# Reading a nanobody interface one swap at a time

The starting design is a nanobody that sits across helices and adjoining loops of its target, a putative DNA-binding protein from Rhodobacterales.

Target sequence: MDTVDTVVGRRIRARRSALGLSQAELGRAVGVRFQQVQKYESGANRVSASRLWAIAEVLDVHISHFFEGIQAPDSGVIDGSDAPVDRLMFLQDRDSVEMVEIYSSLPPAQKRAVLAFVRTMAVDTQMSGEKVPG

Starting nanobody: EVQLVESGGGLVQPGGSLRLSCTTSTSIAIFRTLGWYRQAPGKQRELVASITRSDSTNYADSMKGRFTISRDNARNTVFLEMNNLTTEDTAVYYCNAEPWPYGYDAEDYWGQGTQVTVSS

This is the structural model for those sequences.
Amino acid sequence: MDTVDTVVGRRIRARRSALGLSQAELGRAVGVRFQQVQKYESGANRVSASRLWAIAEVLDVHISHFFEGIQAPDSGVIDGSDAPVDRLMFLQDRDSVEMVEIYSSLPPAQKRAVLAFVRTMAVDTQMSGEKVPG
Amino acid sequence: EVQLVESGGGLVQPGGSLRLSCTTSTSIAIFRTLGWYRQAPGKQRELVASITRSDSTNYADSMKGRFTISRDNARNTVFLEMNNLTTEDTAVYYCNAEPWPYGYDAEDYWGQGTQVTVSS
């Protein structure tokens, strides 16, 4: 089973190699010797958050690239009966975010009209999701 | 150690075009920002265009629409395409590379410059 440090290190190495950078060149850009880069890439040393941020910028990736597909350490750490741990997960839905933004900008009378309409729909059934294109 | 070598300058008539190239001795990925500056006789050096690691570009106002900066990571080269040149574009053009603030390089790197002369 790979550790987070091992996965992050492997992804640093893969992206660095894809860009044609040597370990020494990466080290120069982020302020460490190439031996430290070697240890980061093998997972032998942990990478501090600030160092990983610098590495992400030099490698032209978002910092989340290094963590894609890794299970969150505390998945289900929230009291996990059917508690709505995901009350904020609607923020990952573009249609939901857009709806909230539009609603927030409406005058009070229009807000009330929208709420009345949505309440009527909610009594009938869950709103069907519309997938956001592309 | 880090060397920037410009090429592509020369004499051109007004309305003409030139493409400048700057090749680095290292990977261009070790620089935060690559750019072109110019200095006309008797004037201060001024920014022409710059490009970041993520391809975000910036142009001086007088160059908008006429000049295009780009880069080729595989060849460690940054380009400046200059169109609709006027005599006011006559200057020495310098390649510039800004290191990342996280590293141990303290100063920008500069090329020796390439002359662009626009005259009829």
């Amino acid at each position: 089973m790979d550790t987070v440090d091992t996965v992050v290190g492997r992804r640093i190495r893969a992206r660095r190699s894809a860009l044609g950078l040597s370990q020494a060149e990466l080290g120069r850009a982020v302020g460490v010797r190439f031996q430290q880069v070697q240890k980061y890439e093998s997972g032998a040393n942990r990478v501090s958050a600030s160092r990983l941020w610098a590495i992400a910028e030099v490698l032209d990736v978002h910092i989340s690239h290094f963590f894609e597909g890794i299970q969150a350490p505390d998945s289900g750490v929230i009291d996990g009966s059917d508690a709505p741990v995901d009350r904020l997960m609607f923020l990952q839905d573009r249609d939901s975010v857009e709806m909230v933004e539009i609603y927030s900008s409406l005058p009070p009378a229009q807000k009330r009209a929208v709420l009345a309409f949505v309440r009527t729909m909610a009594v009938d059934t869950q709103m069907s999701g519309e997938k956001v294109p592309g | 150690e880090v060397q920037l070598v410009e090429s592509g300058g020369g004499l051109v008539q007004p309305g003409g075009s030139l493409r400048l190239s700057c090749t680095t001795s290292t990977s261009i990925a070790i620089f935060r920002t690559l750019g072109w500056y110019r200095q006309a006789p008797g004037k201060q050096r001024e920014l022409v265009a710059s490009i970041t690691r993520s391809d975000s570009t910036n142009y001086a106002d007088s160059m908008k629409g006429r000049f295009t900066i780009s880069r080729d990571n595989a060849r460690n080269t940054v380009f400046l395409e200059m169109n609709n040149l006027t005599t006011e574009d006559t200057a020495v053009y310098y390649c510039n590379a800004e290191p990342w603030p996280y590293g141990y390089d303290a100063e920008d790197y500069w090329g020796q410059g390439t002359q662009v002369t626009v005259s009829s």

All structures and outcomes here are model predictions, untested by experiment. Numbering is sequential along each chain and follows no antibody scheme.

The binder's CDR3 loop lays W100 and Y102 against the target helix carrying E57, while binder G103, Y104, D105 and Y109 meet the target stretch from R28 to G31. In CDR1, S27 and I30 contact target E25, and binder A29 rests on target L21. From CDR2, R53 forms a salt bridge with target D60.

Each candidate is built from the best design so far, called the reference, and compared with it.

## I30V and W100I

What happens when CDR1 takes I30V and CDR3 takes W100I?

Result: Predicted affinity decreases sharply. In the reference, I30 leans on target E25, and W100 covers target E57 and V58. With both side chains smaller, the binder cannot be placed reliably. Lost packing is a plausible cause, but neither swap can be blamed alone.

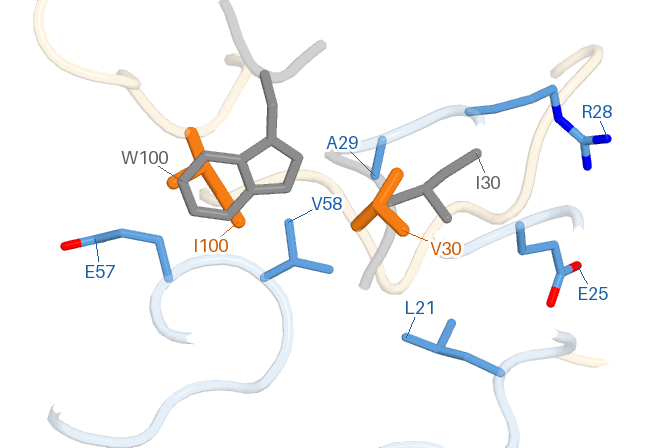
I30V and W100I, with old side chains gray, new ones orange, and target L21, E25, R28, A29, E57 and V58 blue. Dashes in these pictures mark polar contacts in a single prediction; a bond that most other predictions lack is treated as absent in the text.

## Y102K

How does the CDR3 swap Y102K fare?

Result: The candidate is predicted to bind far more weakly. Binder Y102 nestles against target V30, A54 and E57 and hydrogen-bonds to that glutamate. Lysine might seem a natural partner for an acid, yet no dependable pose emerges, suggesting that charge cannot replace the ring.

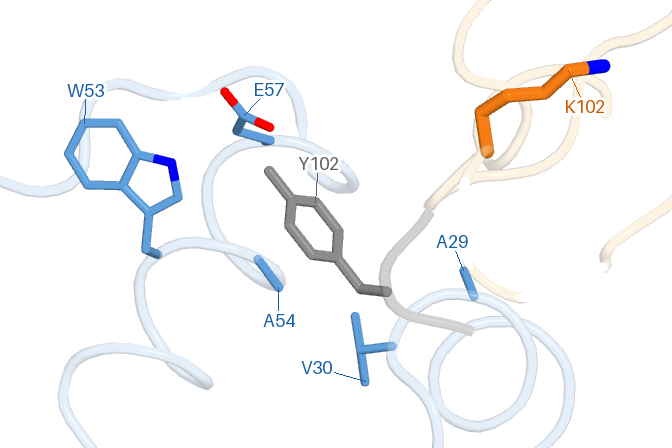
Y102K laid onto the reference pose, near target V30, A54 and E57.

## D105G

What follows when D105G removes an acidic side chain from CDR3?

Result: The swap is predicted to destabilize the complex. The aspartate's salt bridge to target R28 disappears, and glycine makes no lasting contact. Binder Y104 also loses its packing on that arginine and Y109 its hydrogen bond, although I30 gains contact with target L21. The aspartate may hold the arginine in place for its other partners.

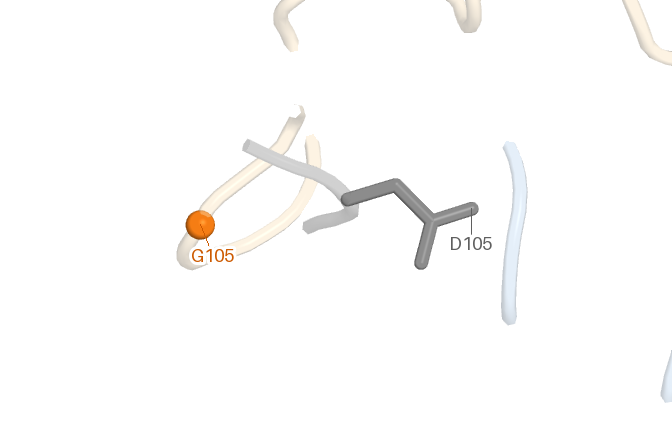
D105G, with the old binder laid onto the new pose and no target residue near enough to draw.

## Y102R

What does arginine do in CDR3 as Y102R?

Result: This candidate is far inferior by the score. The tyrosine's fit against target V30, A54 and E57 gives way to an uncertain placement. Arginine has a flat tip that donates hydrogen bonds, but apparently that does not imitate a phenol ring well enough.

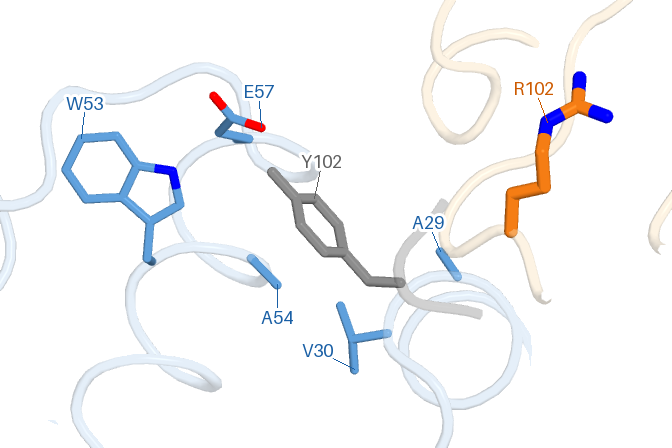
Y102R overlaid on the reference pose beside target V30, A54 and E57.

## W100Y

How does W100Y, trading one CDR3 aromatic for another, compare?

Result: Predicted affinity increases, and the candidate becomes the reference. Tyrosine covers target E57 and V58 as tryptophan did, while binder R32 gains a salt bridge to target E57. Binder R53 loses its packing on target D60, but also its closeness to the like-charged target R15. The benefit may come from these surrounding adjustments.

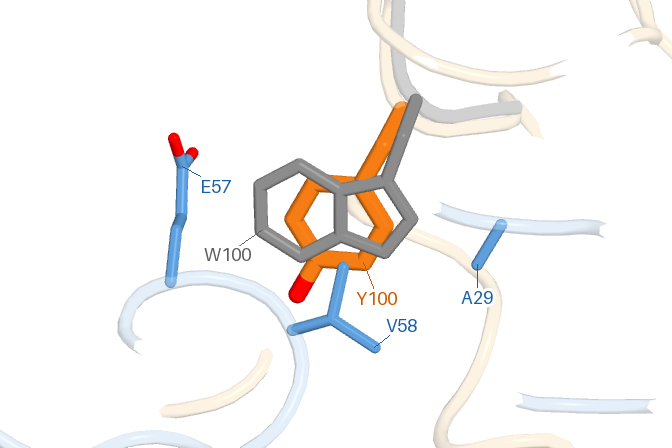
W100Y beside target A29, E57 and V58.

## G103V

What if G103V adds a branched side chain to CDR3?

Result: Binding is predicted to be weaker. The glycine's backbone hydrogen-bonds to that of target A29, whereas valine only grazes target residues 28 to 31. Next door, binder Y104 loses its backbone bond to target R28 and its packing on target G31 and V32. Valine probably hinders the loop's close approach.

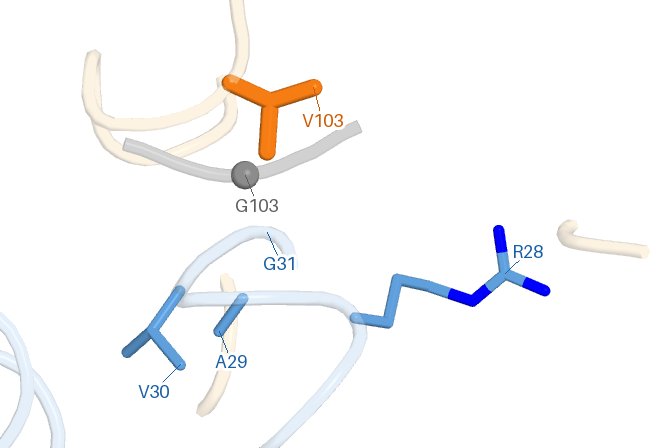
G103V with target R28, A29, V30 and G31.

## Y100D

What is the effect of an acid in CDR3, through Y100D?

Result: The swap is predicted to destabilize the complex severely. Tyrosine lies on target E57 and V58, but the aspartate variant has no trustworthy pose. A short, negative side chain would offer the valine little surface and could repel the glutamate.

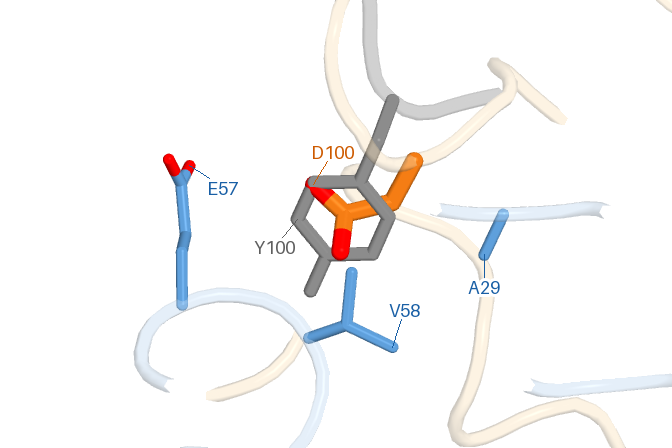
Y100D placed on the reference pose, with target A29, E57 and V58.

## Y102R alongside Y100

How does Y102R behave now that the binder carries Y100?

Result: Predicted affinity again decreases steeply. The ring that meets target V30, A54 and E57 is gone, and the binder's position is unresolved. The change at position 100 does not appear to make that ring dispensable.

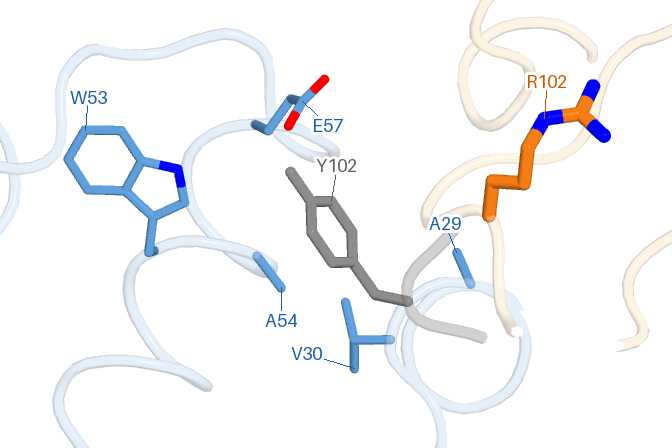
Y102R superposed on the reference pose near target V30, W53, A54 and E57.

## Y102M

What about an uncharged, flexible side chain, as in Y102M?

Result: The candidate is far inferior by the score. Methionine could in principle suit the nonpolar target V30 and A54, but it lacks the tyrosine's hydroxyl for target E57, and no convincing pose results. Hydrophobicity alone seems insufficient.

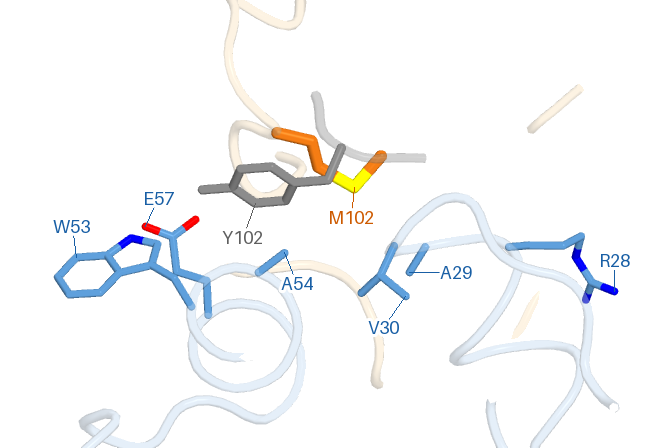
Y102M among target R28, A29, V30, W53, A54 and E57.

## Y102V

How does compact valine perform in Y102V?

Result: Much weaker binding is predicted. There is no reliable arrangement to inspect, but valine is probably too short to span target V30, A54 and E57 as tyrosine does, and its side chain cannot hydrogen-bond.

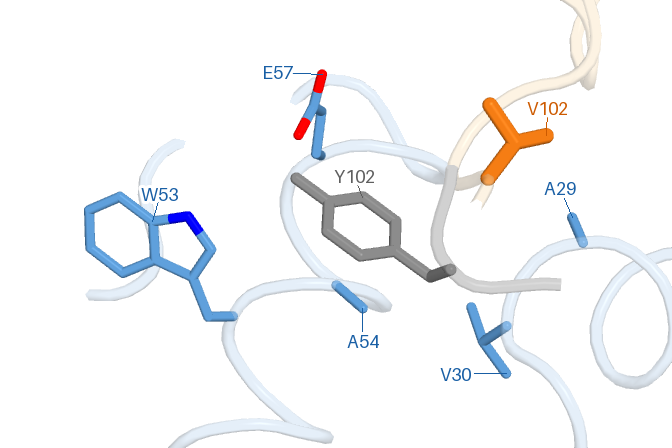
Y102V laid onto the reference pose by target V30, A54 and E57.

## R32Q

What happens when R32Q neutralizes a charge in CDR1?

Result: Predicted affinity decreases. Arginine forms a salt bridge with target E57, which glutamine scarcely reaches. Since the other contacts hold, this charge pair likely contributes in its own right.

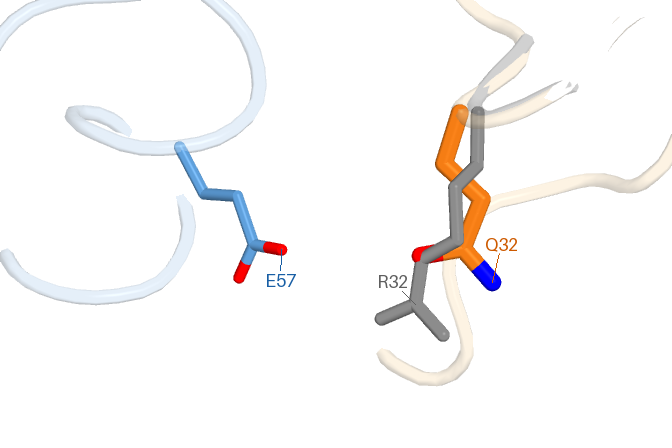
R32Q next to target E57.

## A29Q and Y100F

How do binder swaps A29Q in CDR1 and Y100F in CDR3 work out together?

Result: The pair is superior by the score, and both enter the reference. Where alanine rested on target L21, glutamine hydrogen-bonds to the backbone of target L19. Phenylalanine keeps the packing on target E57 and V58, so the hydroxyl appears unnecessary at position 100. Either swap, or both, could supply the gain.

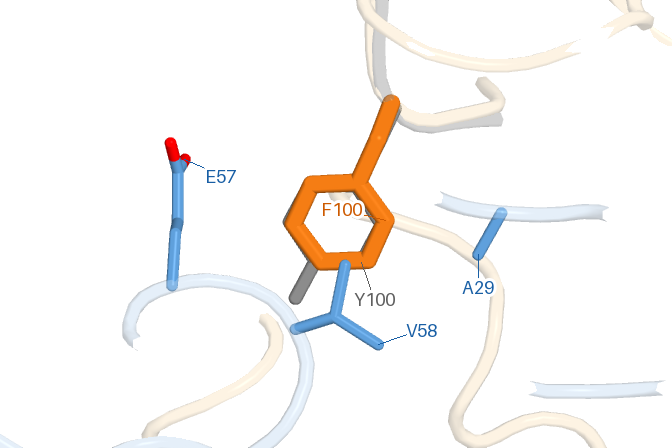
Y100F beside target A29, E57 and V58.

## I30V and Y104G

What comes of combining I30V in CDR1 with Y104G in CDR3?

Result: The candidate is predicted to bind more weakly. Valine keeps the isoleucine's contact with target E25 and exchanges target A29 for L21. Binder Y104 lies across target R28, G31 and V32 and hydrogen-bonds to the backbones of target R28 and R33; glycine sustains none of this.

Binder G103 also loses its bond to target A29, and binder D105 and Y109 let go of target R28. This hints that the tyrosine braces the loop, although the two swaps are not separated.

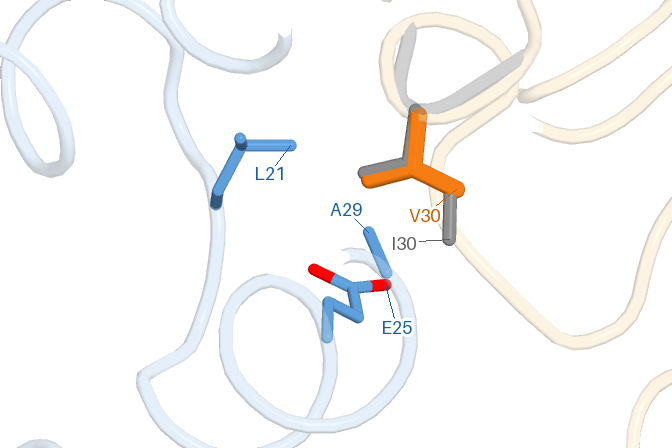
I30V, with the old binder laid onto the new pose, near target L21, E25 and A29.

## Q29L

What does a nonpolar side chain do in CDR1, with Q29L?

Result: The swap is predicted to stabilize the complex and is carried forward. Glutamine's hydrogen bond to the target L19 backbone gives way to leucine packing against target L19 and L21. Burying these nonpolar surfaces plausibly outweighs both that bond and another, lost between binder T26 and target E25.

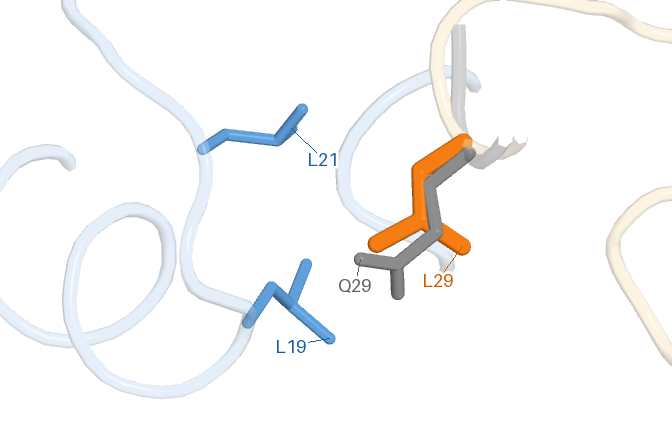
Q29L with target L19 and L21.

## G103S and D105R

How does CDR3 respond to G103S together with D105R?

Result: This pair is inferior by the score. Serine preserves the backbone bond to target A29 and packs against that residue, while arginine forfeits the salt bridge to target R28 and finds no stable partner. Charge repulsion is a reasonable suspect, though neither swap is isolated.

Elsewhere, binder V2 gains contact with target R28, and Y102 a backbone bond to target G31. However, binder L29 leaves target L21, and R53 parts from target D60.

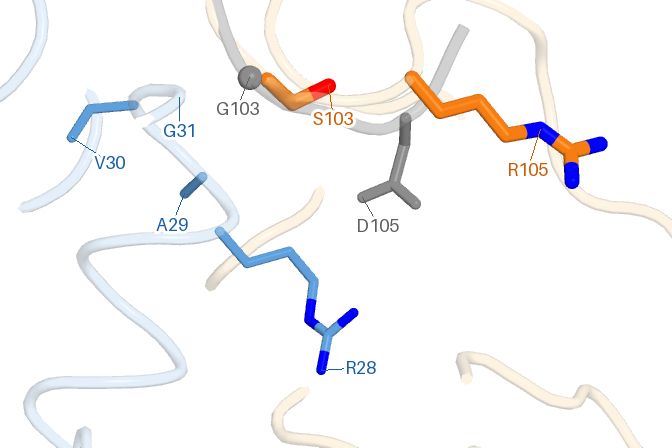
G103S and D105R near target R28, A29, V30 and G31.

## Y102R alongside L29 and F100

What does Y102R do in a binder carrying L29 and F100?

Result: Predicted affinity decreases greatly. This time a pose is available: arginine touches target A54 and makes a backbone bond to target G31, but lacks the tyrosine's contacts with target V30 and E57. Binder L29 and R53 lose target L21 and D60, respectively. New contacts from binder V2 to target R28 and binder T26 to target E25 apparently cannot compensate.

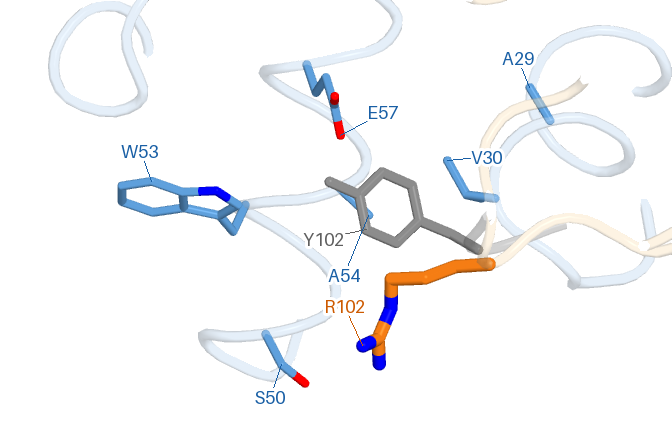
Y102R among target A29, V30, S50, W53, A54 and E57.

## The design with A29L and W100F

The best design overall carries A29L, reached through glutamine, and W100F, reached through tyrosine. It is predicted to bind far more tightly than the start, and its interface is modelled with confidence.

Final nanobody: EVQLVESGGGLVQPGGSLRLSCTTSTSILIFRTLGWYRQAPGKQRELVASITRSDSTNYADSMKGRFTISRDNARNTVFLEMNNLTTEDTAVYYCNAEPFPYGYDAEDYWGQGTQVTVSS

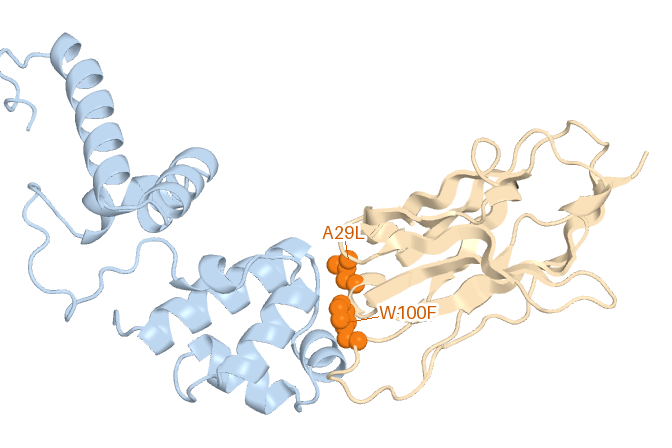
The whole complex, with the target pale blue, the binder pale orange, and binder L29 and F100 as orange spheres.

## What this target wants

The predictions favor an aromatic CDR3. Binder position 102 prefers tyrosine, which combines packing on target V30 and A54 with a hydrogen bond to target E57. Position 100 suits phenylalanine or tyrosine over target E57 and V58. Glycine at 103 and tyrosine at 104 appear to keep the loop close to the target backbone, though the evidence for Y104 comes from a paired swap.

Around this core, the models favor opposite charges, with binder D105 facing target R28 and binder R32 facing target E57. Binder R53 likewise pairs with target D60, but no swap tests it. At binder position 29, leucine is preferred to glutamine beside target L19 and L21.

The predictions argue most strongly against lysine, arginine, methionine or valine at binder position 102, aspartate at 100, and I30V combined with W100I. They also discourage valine at 103 and giving up the charge at either 32 or 105.